# Mutating an antibody against a halobacterial Hsp20 protein

The target is an Hsp20/alpha crystallin family protein from Halobacteria, possibly just one domain of it.

Target sequence: MFDARFDDDEFVVTADVPGTSKDDLSIGIDPKTNDLVIGKNGTVLERVSLPWQSPEATRVWFNNGVLEVRVRPADP

The binder is an antibody Fv, with its heavy chain (HC) and light chain (LC) each numbered sequentially.

Starting design: VH: QVHLVQSGAEVKKPGASVKVSCKASGYIPFGYAIHWVRQAPGQRLEWMGWIYPHSGVTRYSQKFQDRVTITRDTSASTAYMELSSLRSEDTAVYYCALGPLWITFKWYDIWGQGTMVTVSS VL: DIVMTQSPDSLAVSLGERATINCKSSQNLYRSSLGRNYLAWYQQKPGQPPKLLFYWGSNRESGVPDRFSGSGSGTDFTLTISSLQAEDVAVYYCHQSYSYPWTFGGGTKVEIK

Modelled complex:
Amino acid sequence: MFDARFDDDEFVVTADVPGTSKDDLSIGIDPKTNDLVIGKNGTVLERVSLPWQSPEATRVWFNNGVLEVRVRPADP
Amino acid sequence: QVHLVQSGAEVKKPGASVKVSCKASGYIPFGYAIHWVRQAPGQRLEWMGWIYPHSGVTRYSQKFQDRVTITRDTSASTAYMELSSLRSEDTAVYYCALGPLWITFKWYDIWGQGTMVTVSS
Amino acid sequence: DIVMTQSPDSLAVSLGERATINCKSSQNLYRSSLGRNYLAWYQQKPGQPPKLLFYWGSNRESGVPDRFSGSGSGTDFTLTISSLQAEDVAVYYCHQSYSYPWTFGGGTKVEIK
Repeated sequence: MFDARFDDDEFVVTADVPGTSKDDLSIGIDPKTNDLVIGKNGTVLERVSLPWQSPEATRVWFNNGVLEVRVRPADP
Repeated sequence: QVHLVQSGAEVKKPGASVKVSCKASGYIPFGYAIHWVRQAPGQRLEWMGWIYPHSGVTRYSQKFQDRVTITRDTSASTAYMELSSLRSEDTAVYYCALGPLWITFKWYDIWGQGTMVTVSS
Repeated sequence: DIVMTQSPDSLAVSLGERATINCKSSQNLYRSSLGRNYLAWYQQKPGQPPKLLFYWGSNRESGVPDRFSGSGSGTDFTLTISSLQAEDVAVYYCHQSYSYPWTFGGGTKVEIK
């Protein structure tokens, strides 16, 4: 389960990943689709479309099974 | 846990090519690449490039990009590094290692055992 | 390219004494967006691949003894062995993963005096 919203000039993705070790998580941007991908080992947990070219993560936070990723345009 | 096993030592003449294999036992998690790093005798480690096994995308050090090709065989869980136009200064131990590519929260200490490549006339 | 400079090149320390290894990068290795210093420390013994001690600055790898500590930020980093043991005889390398090409320090050889 995930939520996505704008907060100021950032796109914020919040995902519940209960029972997931932080060490198993990976977050990247698929350059072909411009999607934010949240992975757990060999499994895609979430795929979120992003509205900009060349987005970048400004913050990644993980606590108590909740992952938050903040994303902005790299060239605003 | 993933283990990386490399092909055996090679002796080559100048001008030849060498292709070193790196077989992964176990699954390589998303966001991690196979990095290639070499070490000449008594020298520091030198990064050569990486391949992302899940996509086949590569990146090369500019120093090596004209002579190195990194490939994969997904069915064999194996990455390959081929270095062409060998010179005596290419004599080194060649390592593959697991390293982050995406944003991750763990750095895995997983290296192949190394492959000695000796270039001599 | 980011230049990694280690000092000293070699270090002889009596058993049980402190060993201090310095690493200086030519550029800042800290990314505020992730709150990480992109600096690692490796130990390497003859005929073996490097063994990770610390990643992203001071994150201790599993199985690394408490006598090892990694400190510093930005451009200046220190690896300290508080009480040298015989098994700590090795070459130690710092490594930056801030930008490609990844680069390594020249190494510090630690010996028993």

The site is built largely from the target's strands. HC CDR-H3 lies along target K22 to G28 and reaches V37 and V60, HC CDR-H1 meets S26 and N41 to V44, and LC CDR-L1 touches T58 and V60. Every structure and outcome here is a computed prediction, with no laboratory measurement behind it.

## Step 1: HC F30Y and G31M

HC F30 hydrogen-bonds through its backbone to target S26 and N41 and rests against G42, T43 and V44. HC G31 grazes S26. Is this pair a predicted gain, loss or wash?

A large loss. The model cannot place the variant reliably. Both mutations add bulk, so crowding is plausible, though neither can be singled out.

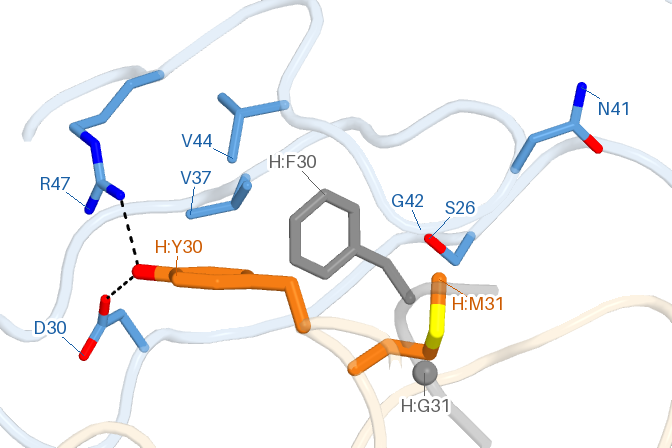
HC F30Y and G31M near target S26, N41, G42 and V44, with old side chains gray, new ones orange and target residues blue. Throughout, dashed lines are the polar contacts of just the one model drawn; the description keeps to bonds found in a majority of the models.

## Step 2: HC P29Y and T104L

HC P29 contacts target N41, and HC T104 contacts S26. Do you think these mutations push predicted affinity up or down?

Far down, with no dependable binding mode. Tyrosine removes proline's backbone constraint, while leucine replaces a small polar side chain with a larger greasy one. Either could be responsible.

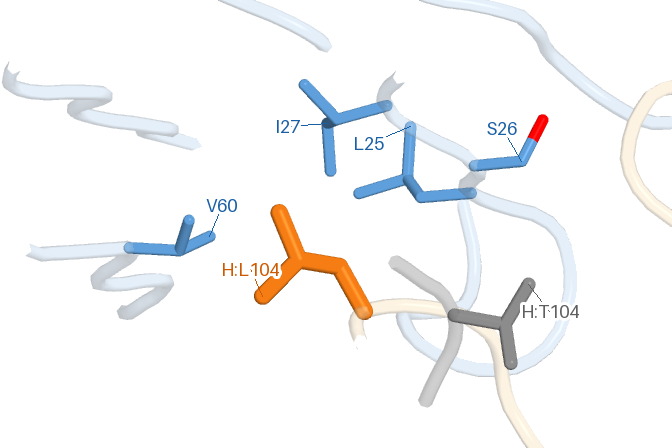
HC T104L, overlaid on the earlier pose, with target L25, S26, I27 and V60.

## Step 3: HC F105Q

HC F105 sits against target K22, L25, I27 and V60. Can glutamine here be regarded as beneficial for modelled engagement?

No, it is strongly detrimental, and the pose becomes uncertain. A polar amide is probably a poor substitute for an aromatic ring on this mostly hydrophobic patch.

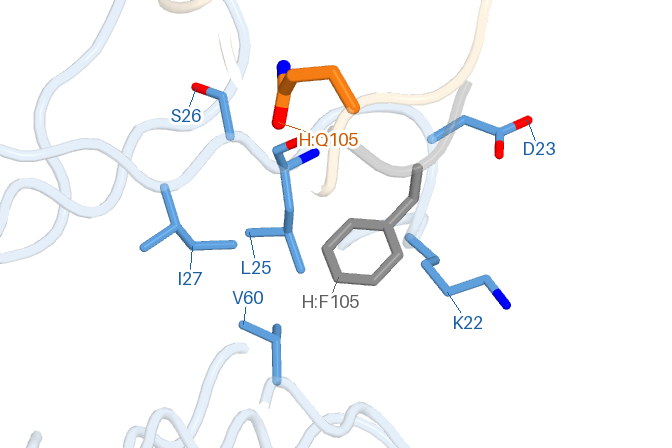
HC F105Q, overlaid on the earlier pose, with target K22, L25, I27 and V60.

## Step 4: HC Y108F

HC Y108 only brushes target D23. What does removing its hydroxyl do to predicted binding?

It impairs binding severely, leaving no credible arrangement. So faint a contact hardly explains this, although a polar tip may matter beside the acidic D23.

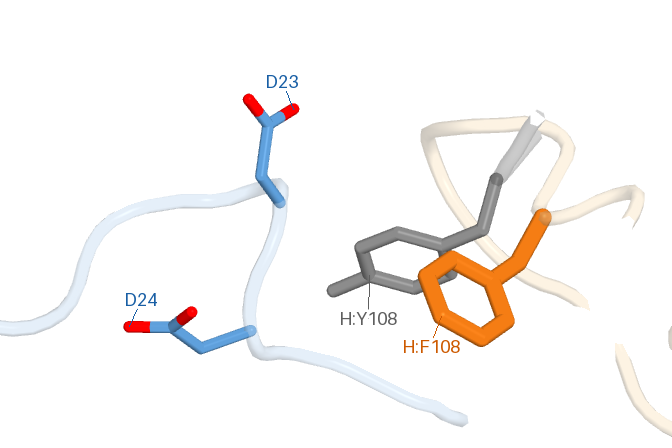
HC Y108F beside target D23 and D24.

## Step 5: HC F30I and F105L

HC F30 touches target S26 and N41 to V44, while HC F105 covers the patch around L25 and V60. Time for a quick check: is making both aliphatic a computed gain, loss or wash?

A heavy loss, and the docking is unresolved. Leucine may cover too little of the patch, but its effect cannot be separated from isoleucine's.

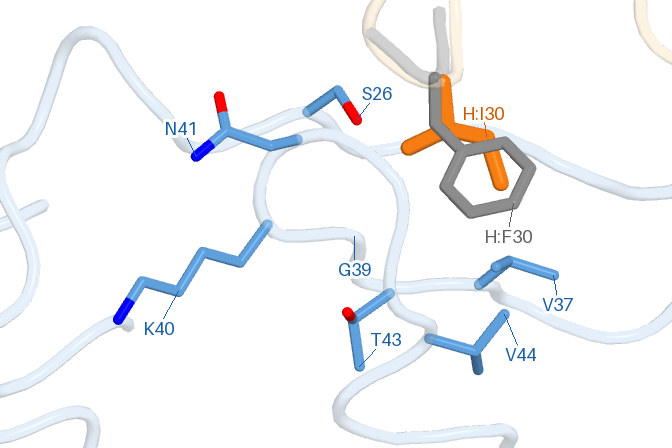
HC F30I, overlaid on the earlier pose, with target S26, G39, N41, T43 and V44.

## Step 6: HC Y32R and LC L34G

HC Y32 has no consistent target contact, and LC L34 leans on target V60. In your opinion, does expected affinity rise or fall?

It falls sharply, and no trustworthy pose emerges. Glycine removes a hydrophobic side chain and loosens the backbone, while arginine could disturb CDR-H1. Their shares are unknown.

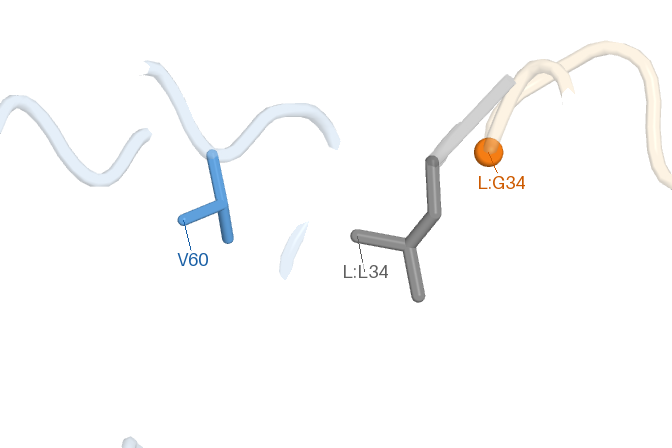
LC L34G, overlaid on the earlier pose, with target V60.

## Step 7: HC Y27I

HC Y27 lies against target G42. Does isoleucine count as beneficial for predicted engagement?

No, it is very harmful, and the antibody's placement is left in doubt. A flat ring may suit the exposed backbone of a glycine better than a shorter, branched side chain does.

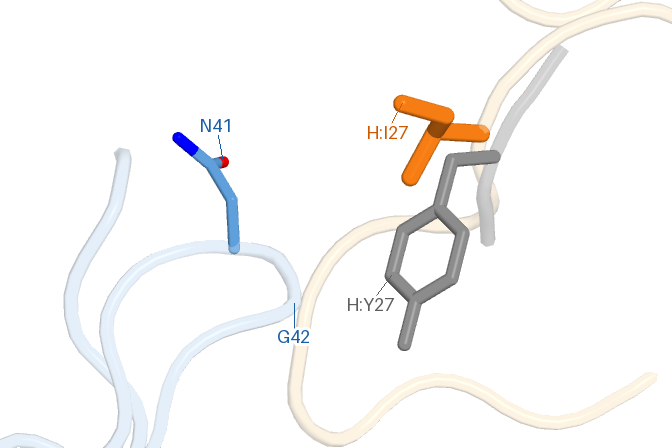
HC Y27I, overlaid on the earlier pose, with target N41 and G42.

## Step 8: HC G31N and LC S33T

HC G31 skims target S26, and LC S33 contacts T58. How would you describe the pair's effect on modelled binding?

It greatly impairs binding, yielding no reliable complex. Both HC 31 substitutions so far add a side chain, hinting at limited room, but threonine's extra methyl could also interfere.

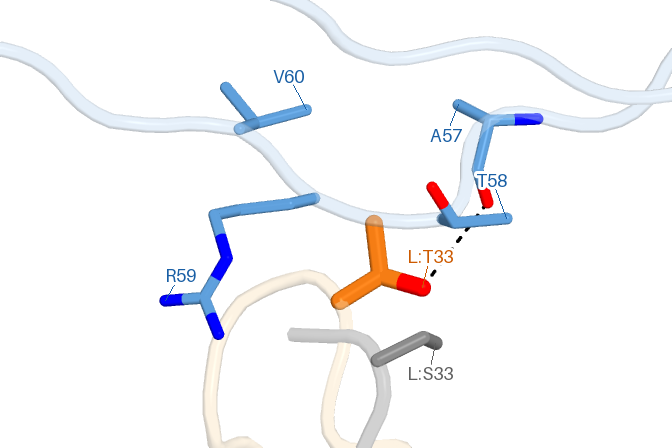
LC S33T beside target A57, T58, R59 and V60.

## Step 9: HC F30V and Y108K

HC F30 bonds to target S26 and N41 and touches G42 to V44. HC Y108 is in marginal contact with D23. Do you predict a gain, a loss or a wash?

The prediction is a large gain, and this becomes the running best. HC V30 keeps both backbone hydrogen bonds and nestles against target G39, G42 and T43. HC K108 hydrogen-bonds to the backbone of D23. Meanwhile, HC I103 and F105 lose their packing against target I27, and LC L34 leaves V60.

Compact valine may fit the loop well, and lysine restores the donor that phenylalanine lacked, near an acidic residue. Neither is tested alone, so they share the credit.

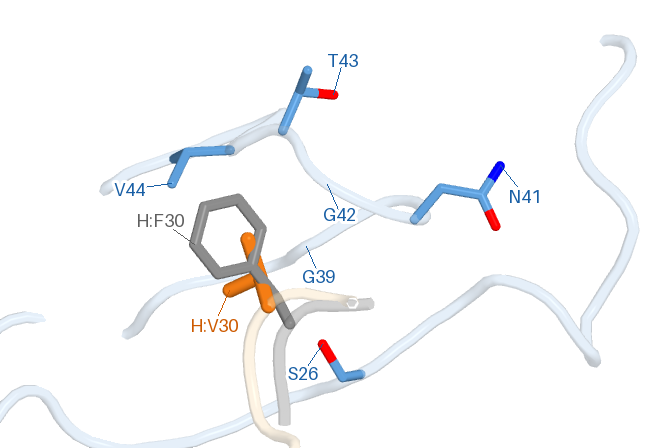
HC F30V with target S26, G39 and N41 to V44.

## Step 10: HC T104N

The running best now carries HC V30 and K108, and its HC T104 still meets target S26. Which way does asparagine move predicted affinity?

Steeply down, with no settled pose. Both leucine and asparagine lack threonine's hydroxyl and beta branch, features that may help hold CDR-H3 against the strand.

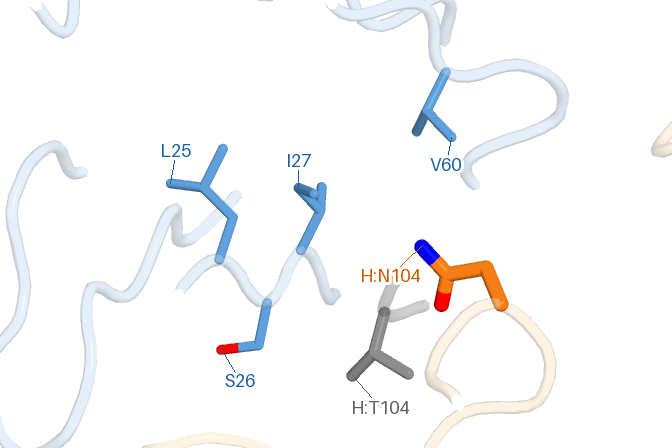
HC T104N, overlaid on the earlier pose, with target L25, S26, I27 and V60.

## Step 11: HC G31Y and W102F

HC G31 lightly touches target S26, and HC W102 spans S26, I27, G28 and V37. Can these mutations be considered helpful to computed engagement?

No, they are highly detrimental, and the model finds no convincing fit. Tyrosine may crowd position 31, or phenylalanine may lack the indole's breadth and hydrogen-bond donor.

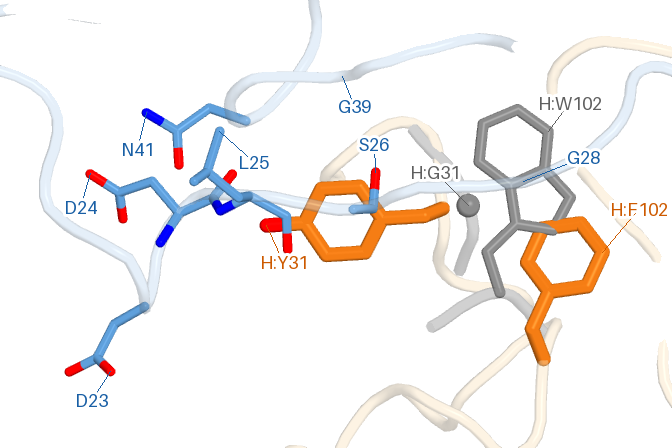
HC W102F and G31Y, overlaid on the earlier pose, with target D23 to S26, G28, G39 and N41.

## Step 12: HC W107R

HC W107, in CDR-H3, makes no sustained contact with the target. What does arginine here do to predicted binding?

It enhances binding, and joins HC V30 and K108 in the running best. HC R107 has no sustained contact either, so contacts do not explain the gain. Loop shape or long-range attraction to this acidic target might contribute.

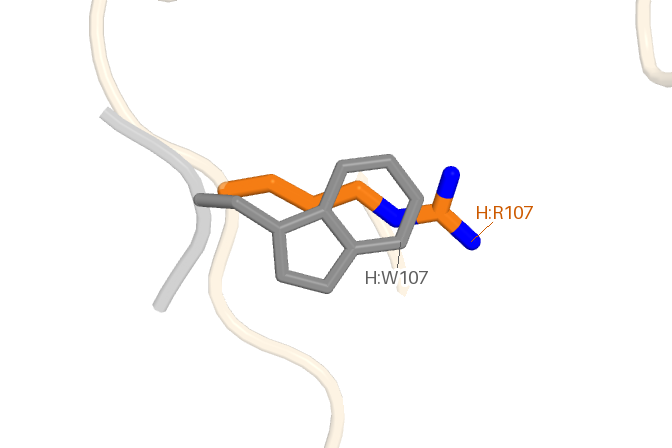
HC W107R, with no target residue close enough to be drawn.

## Step 13: HC P29A and G99F

In the running best, HC P29 just grazes target N41 and G42, and HC G99 has no regular target contact. Is this a modelled gain, loss or wash?

A wash, so neither mutation is kept. HC A29 settles against target G42, while HC F99 makes no lasting contact. HC Y27 trades its N41 contacts and G42 packing for a hydrogen bond to the G42 backbone and contact with T43. HC V30 adds a backbone bond to G42. These exchanges may roughly cancel.

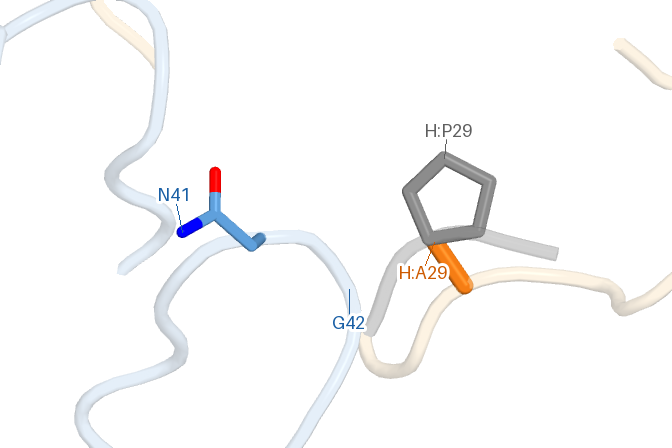
HC P29A beside target N41 and G42.

## Step 14: HC P29A and LC E61A

HC P29 again starts in faint contact with target N41 and G42, and LC E61, in CDR-L2, has no stable target contact. Would you expect predicted affinity to go up or down?

Down, so the running best stands. HC A29 contacts target G42, and LC A61 remains unengaged. Much the same rearrangement occurs: HC Y27 leaves N41 for the G42 backbone and T43, and HC V30 bonds to G42, this time losing G39. That loss or LC E61A could account for the decline, but P29A is never tested alone.

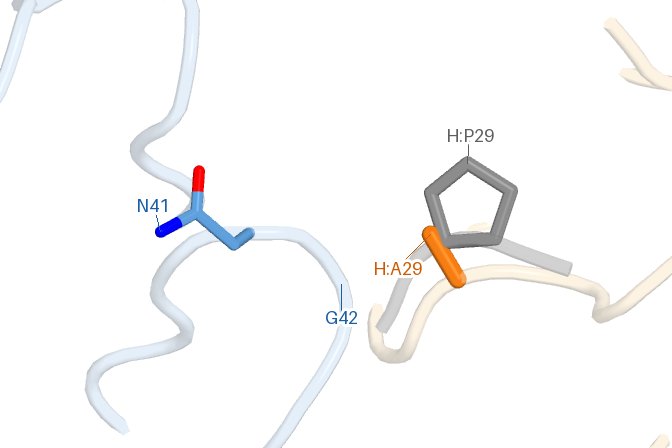
HC P29A with target N41 and G42.

## Step 15: HC I103S

HC I103 forms a backbone-to-backbone hydrogen bond with target I27 and touches V60. Can serine be regarded as beneficial for predicted engagement?

No, it is severely detrimental, and the binding mode is undetermined. Serine could make the same backbone bond, so the likelier cost is isoleucine's hydrophobic bulk and preference for extended backbones.

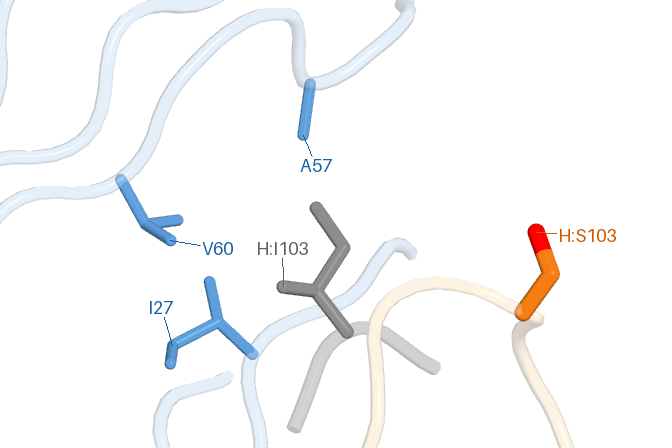
HC I103S, overlaid on the earlier pose, with target I27, A57 and V60.

## The resulting design

The best design overall comes from step 12 and carries HC F30V, W107R and Y108K. Its predicted binding is far better than the start's, with a confidently modelled interface.

Final design: VH: QVHLVQSGAEVKKPGASVKVSCKASGYIPVGYAIHWVRQAPGQRLEWMGWIYPHSGVTRYSQKFQDRVTITRDTSASTAYMELSSLRSEDTAVYYCALGPLWITFKRKDIWGQGTMVTVSS VL: DIVMTQSPDSLAVSLGERATINCKSSQNLYRSSLGRNYLAWYQQKPGQPPKLLFYWGSNRESGVPDRFSGSGSGTDFTLTISSLQAEDVAVYYCHQSYSYPWTFGGGTKVEIK

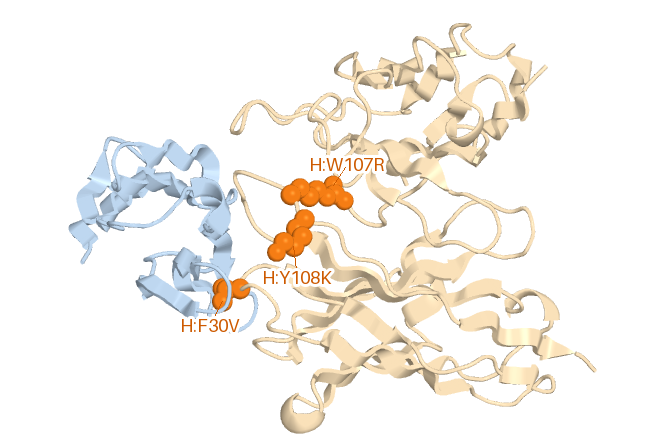
The whole final complex, with the target pale blue, the binder pale orange and side chains that differ from the start as orange spheres.

## What this target wants from a binder

The predictions favor a CDR-H3 laid along the target strand from L25 to I29. HC W102 covers S26 to I29 and V37 and hydrogen-bonds to the I29 backbone. HC 103 needs a hydrophobe at V60 while its backbone pairs with I27, and threonine is preferred at HC 104, beside S26. The aromatic HC F105 fills the patch of K22, L25, V60, F62 and L67.

At the target's N41–G42 loop, the models favor tyrosine at HC 27 and compact valine at HC 30, with its backbone bonds intact. Valine's benefit is seen only together with HC K108. Basic residues suit the side toward D23: HC K106, K108 and, apparently indirectly, R107. Around the rim, HC Y52, S55 and V57 meet target P31 and K32, and LC S33 meets T58.

The predictions argue against polar replacements at HC 103 or 105, asparagine at 104, isoleucine at 27 and phenylalanine at 108. Enlarging HC G31 or shrinking W102 also looks risky, though that evidence comes only from paired mutations.